Fitting a minibinder to a surface of small side chains

A protein surface rich in glycine and alanine gives a binder few side chains to grip. Recognition has to be built from methyl groups, exposed backbone and whatever larger residues stand nearby. The site in this case, on a dinitrogenase iron-molybdenum cofactor biosynthesis protein from Myxococcia, posed that problem across helices and an adjoining loop. All structures and binding outcomes described here were predicted by computation, not measured.

The target sequence, possibly one domain of the protein, was: MSGRLALPVRDGEGLQARLDAHFGRAPAFVVVDPDGTEPPRRLVNDGAQAEHGAGIGAAALLLRHGVTAVAAERFGPKAEQALRAGGVALFLAPGGLTVAEVLERFRAGTLARHERKVY

The starting minibinder, 72 residues long, was: NEKKKKAEELIKEARRTFEEIKRKGSPGLEQAAEIYRTFMEVIRKLIKKGDYDVAEDILKELIAYLKEVLRQ

Predicted starting complex, target first:
Amino acid sequence: MSGRLALPVRDGEGLQARLDAHFGRAPAFVVVDPDGTEPPRRLVNDGAQAEHGAGIGAAALLLRHGVTAVAAERFGPKAEQALRAGGVALFLAPGGLTVAEVLERFRAGTLARHERKVY
Amino acid sequence: NEKKKKAEELIKEARRTFEEIKRKGSPGLEQAAEIYRTFMEVIRKLIKKGDYDVAEDILKELIAYLKEVLRQ
């Protein structure tokens, strides 16, 4: 399997973790293989508190772990740009959902795609 | 090709800033190295495809981040 889905999380573990509202400043990410049986992985976001570059730091972390899709309630413009430049597909998911709930919607194809803004 | 030349100038600036971080042993070097290597590879691919505007935007963000690390 070549694709992995990442979700920014605030509380809980594995599939029961709850989404954090903000991608780049979440304390951790849960990375799942939507087509496989591998257990979810938790990645600590060491750069969540950085004054600058939190978004690019989060993006770099995910790219190094083979992430190809992210679902979050909100993306900062710098994080969005960095993820798209790395080839990552972006999806919108309501805050407060668990990883399990978002993953179910992702597998069903019912998550809205977060499209690039045009100025 | 002015856009390509601008991107190449920014690549040199990013490299110089990262080398200085290494020379000083700045706090956060391990994370900076990860971010630097990751995004320099992304930038290389963007330039190969001719996506110079996107490469410039990412380079500016990378440089700003590296300069913040250097100031610590």
């Amino acid at each position: 399997m070549s694709g992995r889905l990442a979700l920014p999380v605030r509380d809980g573990e594995g599939l029961q973790a709850r989404l954090d509202a903000h991608f780049g400043r979440a304390p951790a990410f849960v990375v799942v293989d939507p087509d496989g049986t591998e257990p979810p992985r938790r990645l600590v976001n060491d750069g969540a508190q950085a004054e600058h570059g939190a978004g690019i730091g989060a993006a770099a972390l995910l790219l190094r772990h083979g992430v190809t899709a992210v679902a979050a309630e909100r993306f900062g413009p710098k994080a969005e740009q960095a993820l798209r430049a790395g080839g990552v597909a972006l999806f919108l998911a309501p805050g407060g959902l668990t990883v399990a709930e978002v993953l179910e919607r992702f597998r069903a194809g019912t998550l809205a795609r977060h499209e690039r803004k045009v100025y | 090709n002015e856009k390509k030349k601008k991107a190449e100038e920014l690549i040199k600036e990013a490299r110089r800033t990262f080398e200085e971080i290494k020379r000083k042993g700045s706090p956060g070097l391990e994370q900076a190295a990860e971010i630097y290597r990751t995004f320099m590879e992304v930038i290389r691919k963007l330039i190969k495809k001719g996506d110079y505007d996107v490469a410039e935007d990412i380079l500016k963000e990378l440089i700003a981040y590296l300069k913040e690390v250097l100031r610590q």

The binder engaged through its second and third helices. From helix 2, Ile35, Thr38, Phe39 and Val42 covered a nonpolar patch around the target's Ile56, Ala60, Leu63, Ala82 and Ala85, while Glu34 formed a salt bridge with target Arg64. Helix 3 ran past the target's Gln81 and Lys78 toward its loop residues Glu51 and His52. Each candidate was made from the current lead and compared with it.

The first candidate changed tyrosine 65 to phenylalanine in helix 3, where the tyrosine grazed the target's His52 and Gly53. Predicted binding was essentially unchanged, and the starting design remained the current lead. Phenylalanine made the same glancing contacts, suggesting that the hydroxyl contributed little.

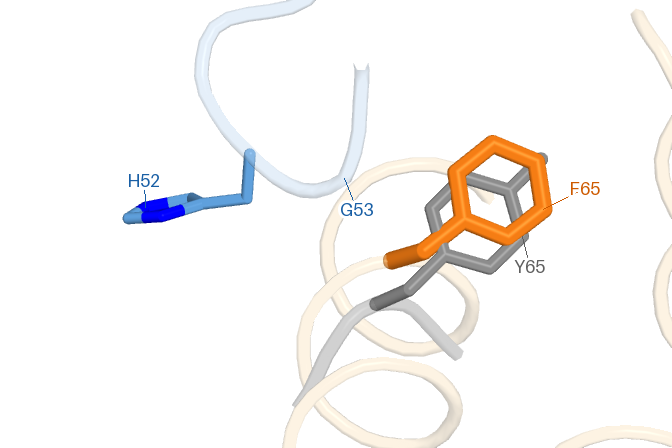
Tyrosine 65 to phenylalanine, with the old side chain in gray, the new one in orange and target His52 and Gly53 in blue. Here and below, any dashes link polar atoms that lie close in one sampled model; a bond that most other predictions lack is treated as absent in the text.

The next candidate combined isoleucine 35 to valine in helix 2 with aspartate 57 to serine in helix 3. The isoleucine had rested on target Gly57 and Ala60, and the aspartate had both packed against and hydrogen-bonded to target Gln81. The pair gave a predicted gain and became the current lead. Valine kept the Ala60 contact and serine the hydrogen bond, while the binder's Leu62 and Tyr65 now reached target Ile56. Smaller side chains may have let the helices settle closer, though neither substitution could be credited alone.

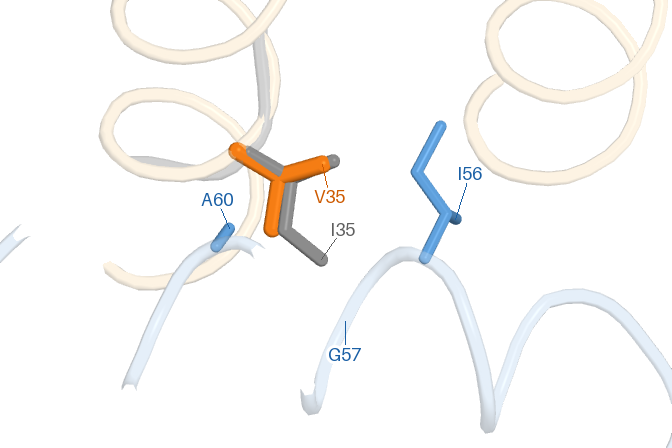
Isoleucine 35 to valine, beside target Ile56, Gly57 and Ala60.

Threonine 38 to serine altered a helix 2 residue lying against target Ala60 and Leu63. Predicted binding was much weaker. Serine retained Ala60 but lost Leu63, so the threonine methyl group probably supplied useful nonpolar contact.

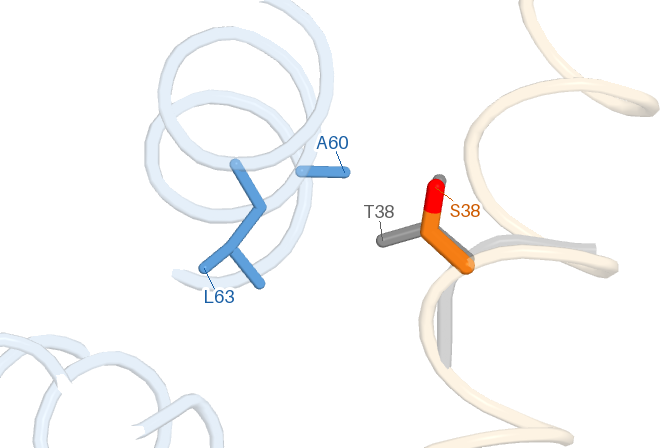
Threonine 38 to serine, with target Ala60 and Leu63.

Threonine 38 to glutamine placed a longer side chain over the same target residues. This candidate came out behind in the prediction. Glutamine reached the target's Leu63 and Arg64 but left Ala60. Together with the serine result, this suggested that compact, branched threonine suited the span between Ala60 and Leu63.

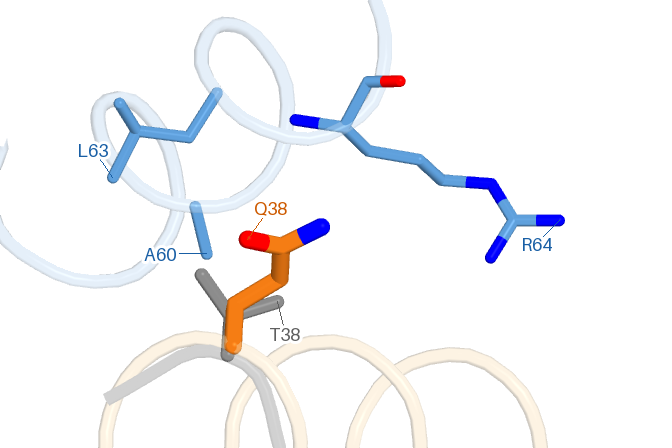
Threonine 38 to glutamine, with target Ala60, Leu63 and Arg64.

One turn along the helix, valine 42 to glutamine replaced a side chain in contact with target Ala85. The calculation strongly disfavored it and yielded no reliable arrangement of the complex. A longer, polar group may have been hard to accommodate against the alanine methyl.

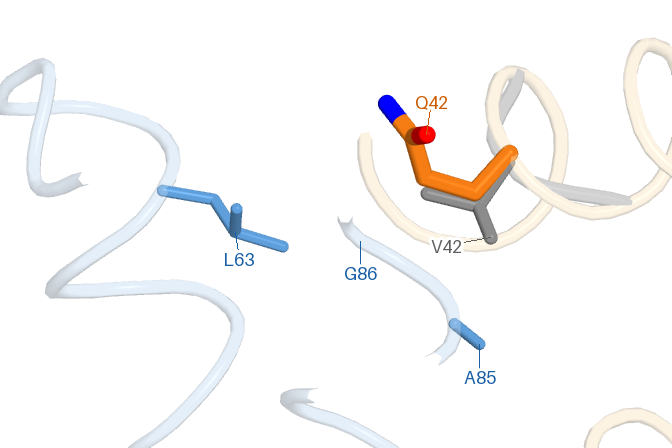
Valine 42 to glutamine, overlaid on the earlier pose near target Leu63, Ala85 and Gly86.

Glutamine 31 to leucine concerned a helix 2 residue with no persistent target contact. The result was a predicted loss. Leucine only brushed the target's Asp46 and Arg64, perhaps leaving a hydrophobic group among charges with little packing in return.

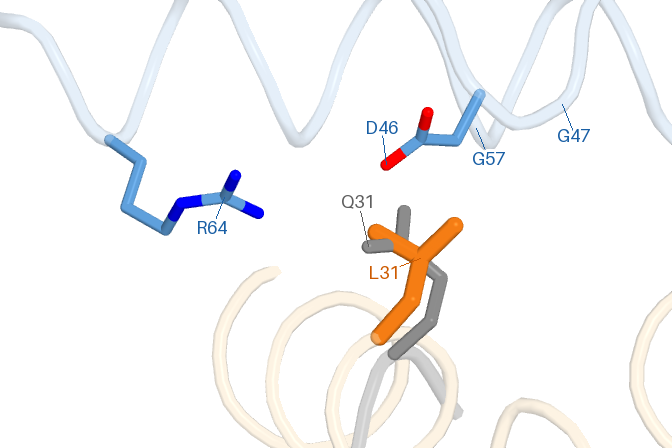
Glutamine 31 to leucine, near target Asp46, Gly47, Gly57 and Arg64.

Valine 35 to phenylalanine introduced a ring where valine met target Ala60. A large predicted loss followed, and the binder could not be placed with confidence. The ring was probably too bulky for a position so near the target helix.

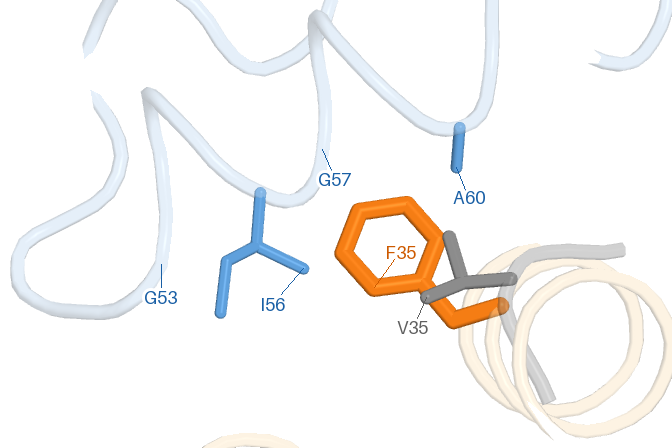
Valine 35 to phenylalanine, with target Gly53, Ile56, Gly57 and Ala60.

Phenylalanine 39 to leucine changed the helix 2 residue that covered target Ile56, Ala59, Ala60, Leu63 and Ala82. Predicted binding was weaker. Leucine held only Ile56 and Ala60, and the binder's Leu62 and Tyr65 came away from target Ile56, although some contacts formed elsewhere. Its branched shape may have fitted this patch poorly.

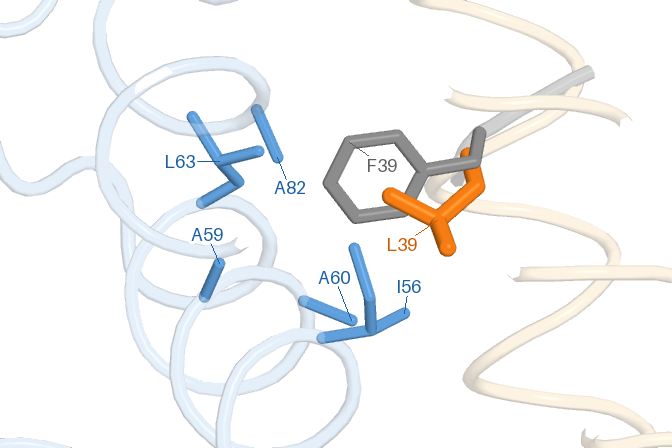
Phenylalanine 39 to leucine, among target Ile56, Ala59, Ala60, Leu63 and Ala82.

Glutamate 34 to tyrosine exchanged the binder's salt-bridge partner for target Arg64. The substitution was expected to hurt. Tyrosine still lay against the arginine, but that contact apparently could not replace the attraction of opposite charges.

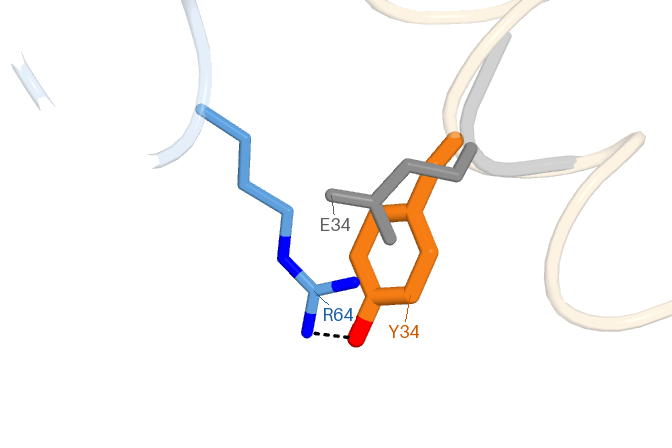
Glutamate 34 to tyrosine, beside target Arg64.

Threonine 38 to leucine was then paired with phenylalanine 39 to serine. Both original residues touched target Ala60 and Leu63, with the ring extending across the neighboring patch. The candidate fell far behind in the prediction, with no dependable binding geometry. Loss of nonpolar surface at binder position 39 was a plausible cause, but crowding at 38 could also have contributed.

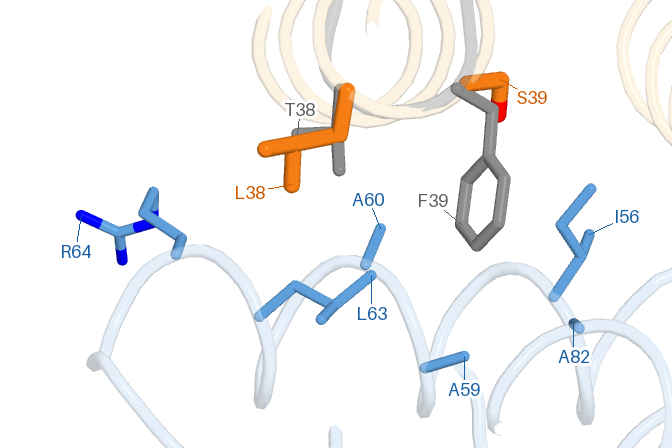
Threonine 38 to leucine and phenylalanine 39 to serine, overlaid on the earlier pose near target Ile56, Ala60, Leu63 and Ala82.

Phenylalanine 39 to methionine put an unbranched chain in place of the ring spanning the patch between target Ile56, Leu63 and Ala82. The calculation favored it, and it became the current lead. Methionine touched the target's Ile56 and Ala60, and binder Leu46 gained contact with target Ala85. The leucine variant had done the same, so these contacts did not explain the difference. Methionine's flexibility may have allowed a less strained fit than either leucine or phenylalanine.

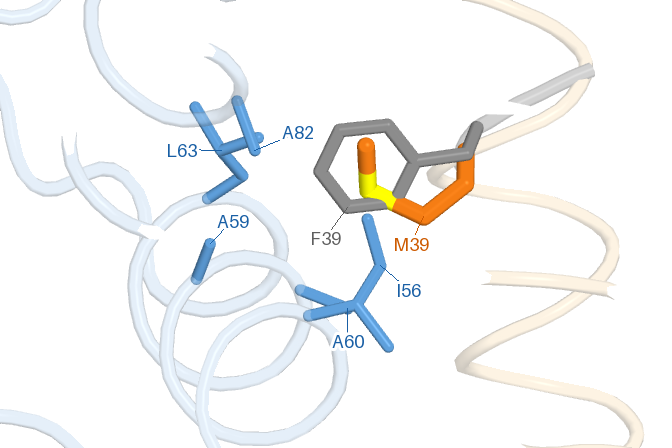
Phenylalanine 39 to methionine, among target Ile56, Ala59, Ala60, Leu63 and Ala82.

In helix 3, glutamate 61 to tyrosine came together with glutamate 68 to lysine. Glu61 had leaned on target Ile56 and Lys78, while Glu68 hydrogen-bonded to the backbone of target Glu51 despite their like charges. Predicted binding was far weaker. The binder shifted, bringing Tyr61 onto target Gly57 and Ala60 and pulling its own Val35 and Thr38 off that alanine. Lys68 found no lasting partner. The disrupted packing probably outweighed any relief of repulsion, though the two substitutions were not separated.

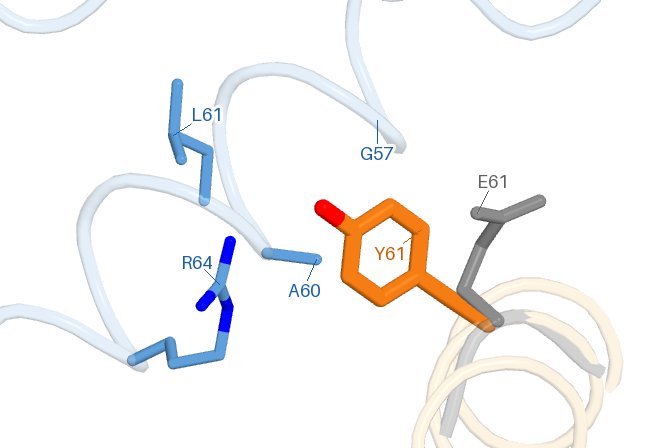
Glutamate 61 to tyrosine, with the earlier binder overlaid on the new pose near target Gly57, Ala60, Leu61 and Arg64.

Isoleucine 58 to leucine moved the branch point of a helix 3 side chain resting on target Gln81 and Ala82. This candidate came out ahead in the prediction and was carried forward. Leucine kept the same partners, binder Glu61 gained a hydrogen bond to the backbone of target Gly53, and binder Met39 traded target Ala60 for Ala82. The benefit may therefore have come through the seating of neighboring residues.

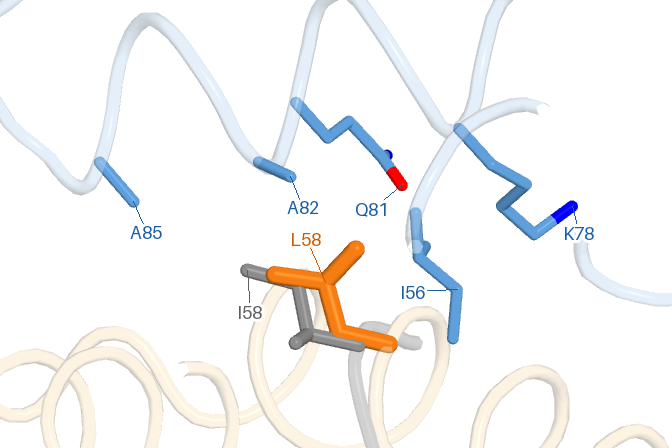
Isoleucine 58 to leucine, with target Ile56, Lys78, Gln81, Ala82 and Ala85.

Another candidate joined methionine 39 to serine with alanine 64 to serine. The methionine had touched target Ile56 and Ala82, and the alanine, in helix 3, target His52. The predicted loss was large. Ser64 preserved its contact, whereas Ser39 kept only Ile56. Poorer coverage of the nonpolar patch seemed the likelier cause, although neither change was tested alone.

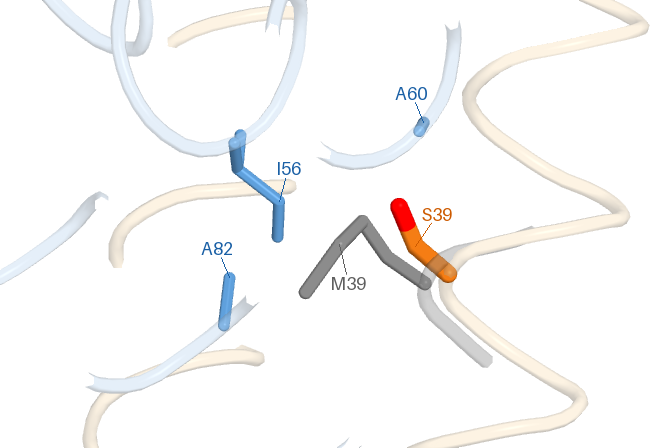
Methionine 39 to serine, with target Ile56, Ala60 and Ala82.

Glutamate 61 to arginine reversed the charge of a residue that hydrogen-bonded to target Gly53 and lay against target Ile56 and Lys78. It was expected to hurt greatly, and no trustworthy pose emerged. Arginine could not take over as a hydrogen-bond acceptor and would probably have been repelled by the lysine.

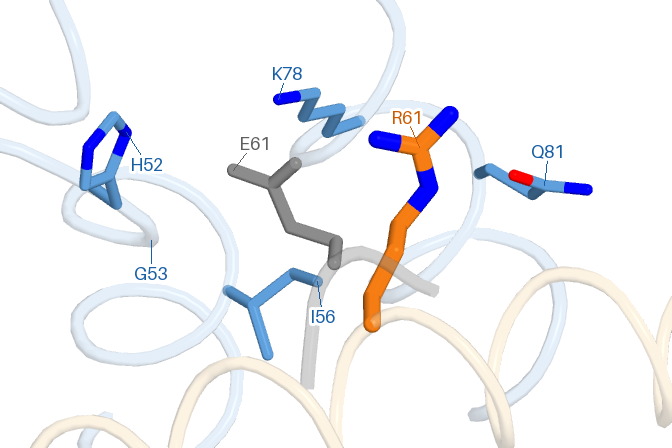
Glutamate 61 to arginine, near target His52, Gly53, Ile56 and Lys78.

Leucine 46 to tyrosine enlarged a helix 2 residue touching target Ala85. The calculation disfavored it. Tyrosine kept that contact and hydrogen-bonded to the backbone of target Gln81, but binder Ser57 lost its own bond to Gln81 and binder Leu58 left target Ala82. The new interactions apparently cost more than they returned.

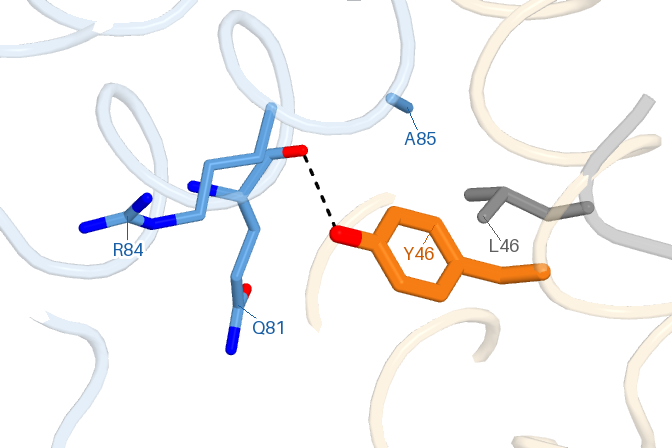
Leucine 46 to tyrosine, beside target Gln81, Arg84 and Ala85.

Valine 42 to tyrosine set an aromatic side chain at the other binder position resting on target Ala85. Predicted binding was much weaker. Tyrosine reached target Leu63 and Gly86 instead, binder Leu46 lost Ala85, and binder Arg37 came near the like-charged target Arg64. As with glutamine, the side chain seemed too large for the space.

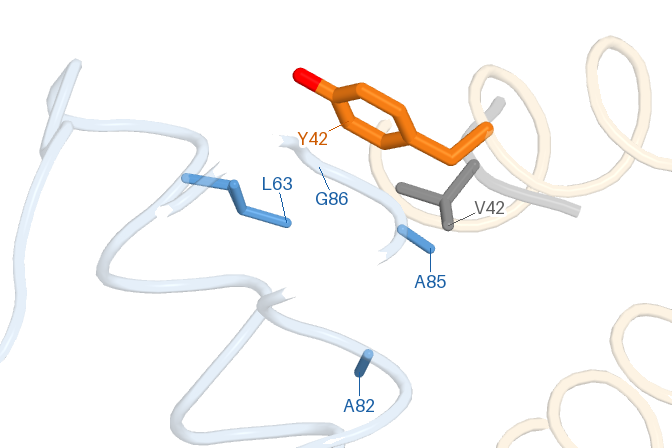
Valine 42 to tyrosine, with target Leu63, Ala82, Ala85 and Gly86.

Glutamine 31 to tryptophan replaced a residue that by then skimmed target Asp46 and Gly47. Predicted binding was stronger, making this the current lead. The indole lay across the target's loop residues Asn45, Asp46 and Gly47 and its helical Gly57 and Leu61. A broad, flat ring probably suited this exposed backbone, covering a surface that leucine had scarcely reached.

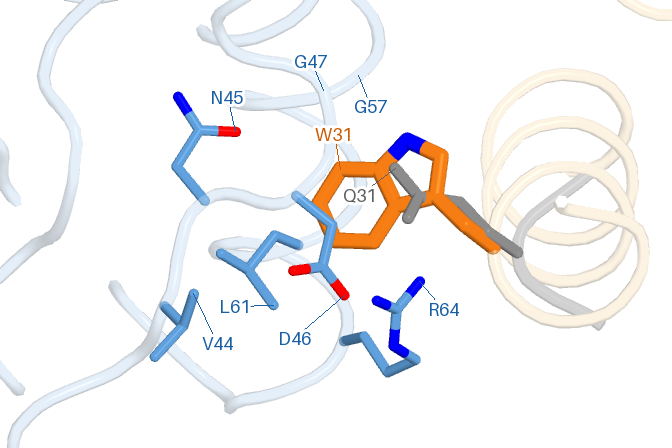
Glutamine 31 to tryptophan, with target Asn45, Asp46, Gly47, Gly57 and Leu61.

Glutamate 61 to tyrosine was also tried alone, with the glutamate still bonded to target Gly53 and touching target Ile56 and Lys78. It brought a large predicted loss. Tyrosine retained only Lys78, while binder Thr38 lost target Leu63 and binder Met39 lost target Ala82. Like the arginine result, this pointed to a need for a carboxylate between the backbone and the lysine.

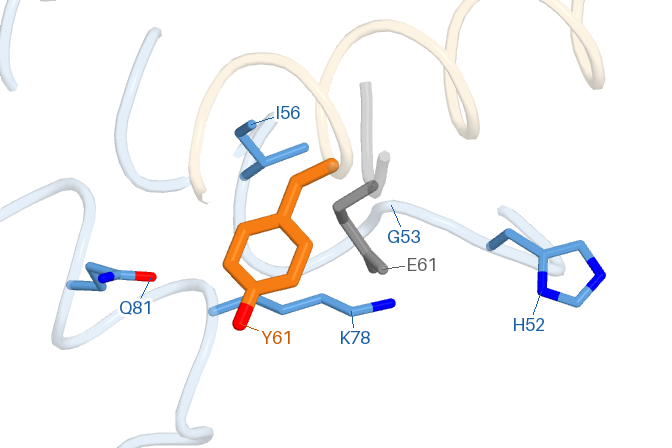
Glutamate 61 to tyrosine, near target His52, Gly53, Ile56 and Lys78.

The best design overall carried glutamine 31 to tryptophan, isoleucine 35 to valine, phenylalanine 39 to methionine, aspartate 57 to serine and isoleucine 58 to leucine. It came out far ahead of the start in the prediction, with a confidently modelled interface.

Its sequence was: NEKKKKAEELIKEARRTFEEIKRKGSPGLEWAAEVYRTMMEVIRKLIKKGDYDVAESLLKELIAYLKEVLRQ

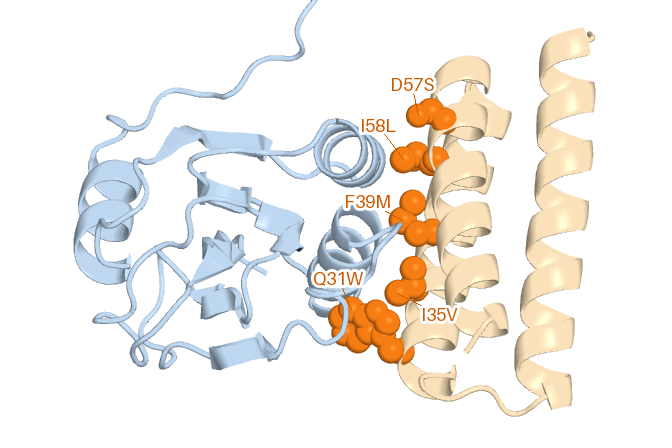
The final complex, with the target in pale blue, the binder in pale orange and the side chains that differ from the start as orange spheres.

For this target, the predictions favored a close-fitting, largely nonpolar face on the binder's helix 2. That meant compact, branched residues at 35, 38 and 42, flexible methionine at 39 over target Ile56, Ala60 and Ala82, and leucine at 46 against target Ala85. Added aromatic bulk was rewarded at binder position 31, where tryptophan could lie between the target's loop and helix. On helix 3, the calculation preferred Leu58 against target Gln81 and Ala82, alongside Ser57, which was tested only together with Val35.

Around that core, the predictions favored keeping the binder's Glu34 opposite target Arg64 and its Glu61 between the target's Gly53 backbone and Lys78. They disfavored replacing either acid, introducing rings at binder positions 35, 42 or 46, and putting serine or glutamine into the central nonpolar face. New contacts were a poor trade when they displaced the close packing already in place.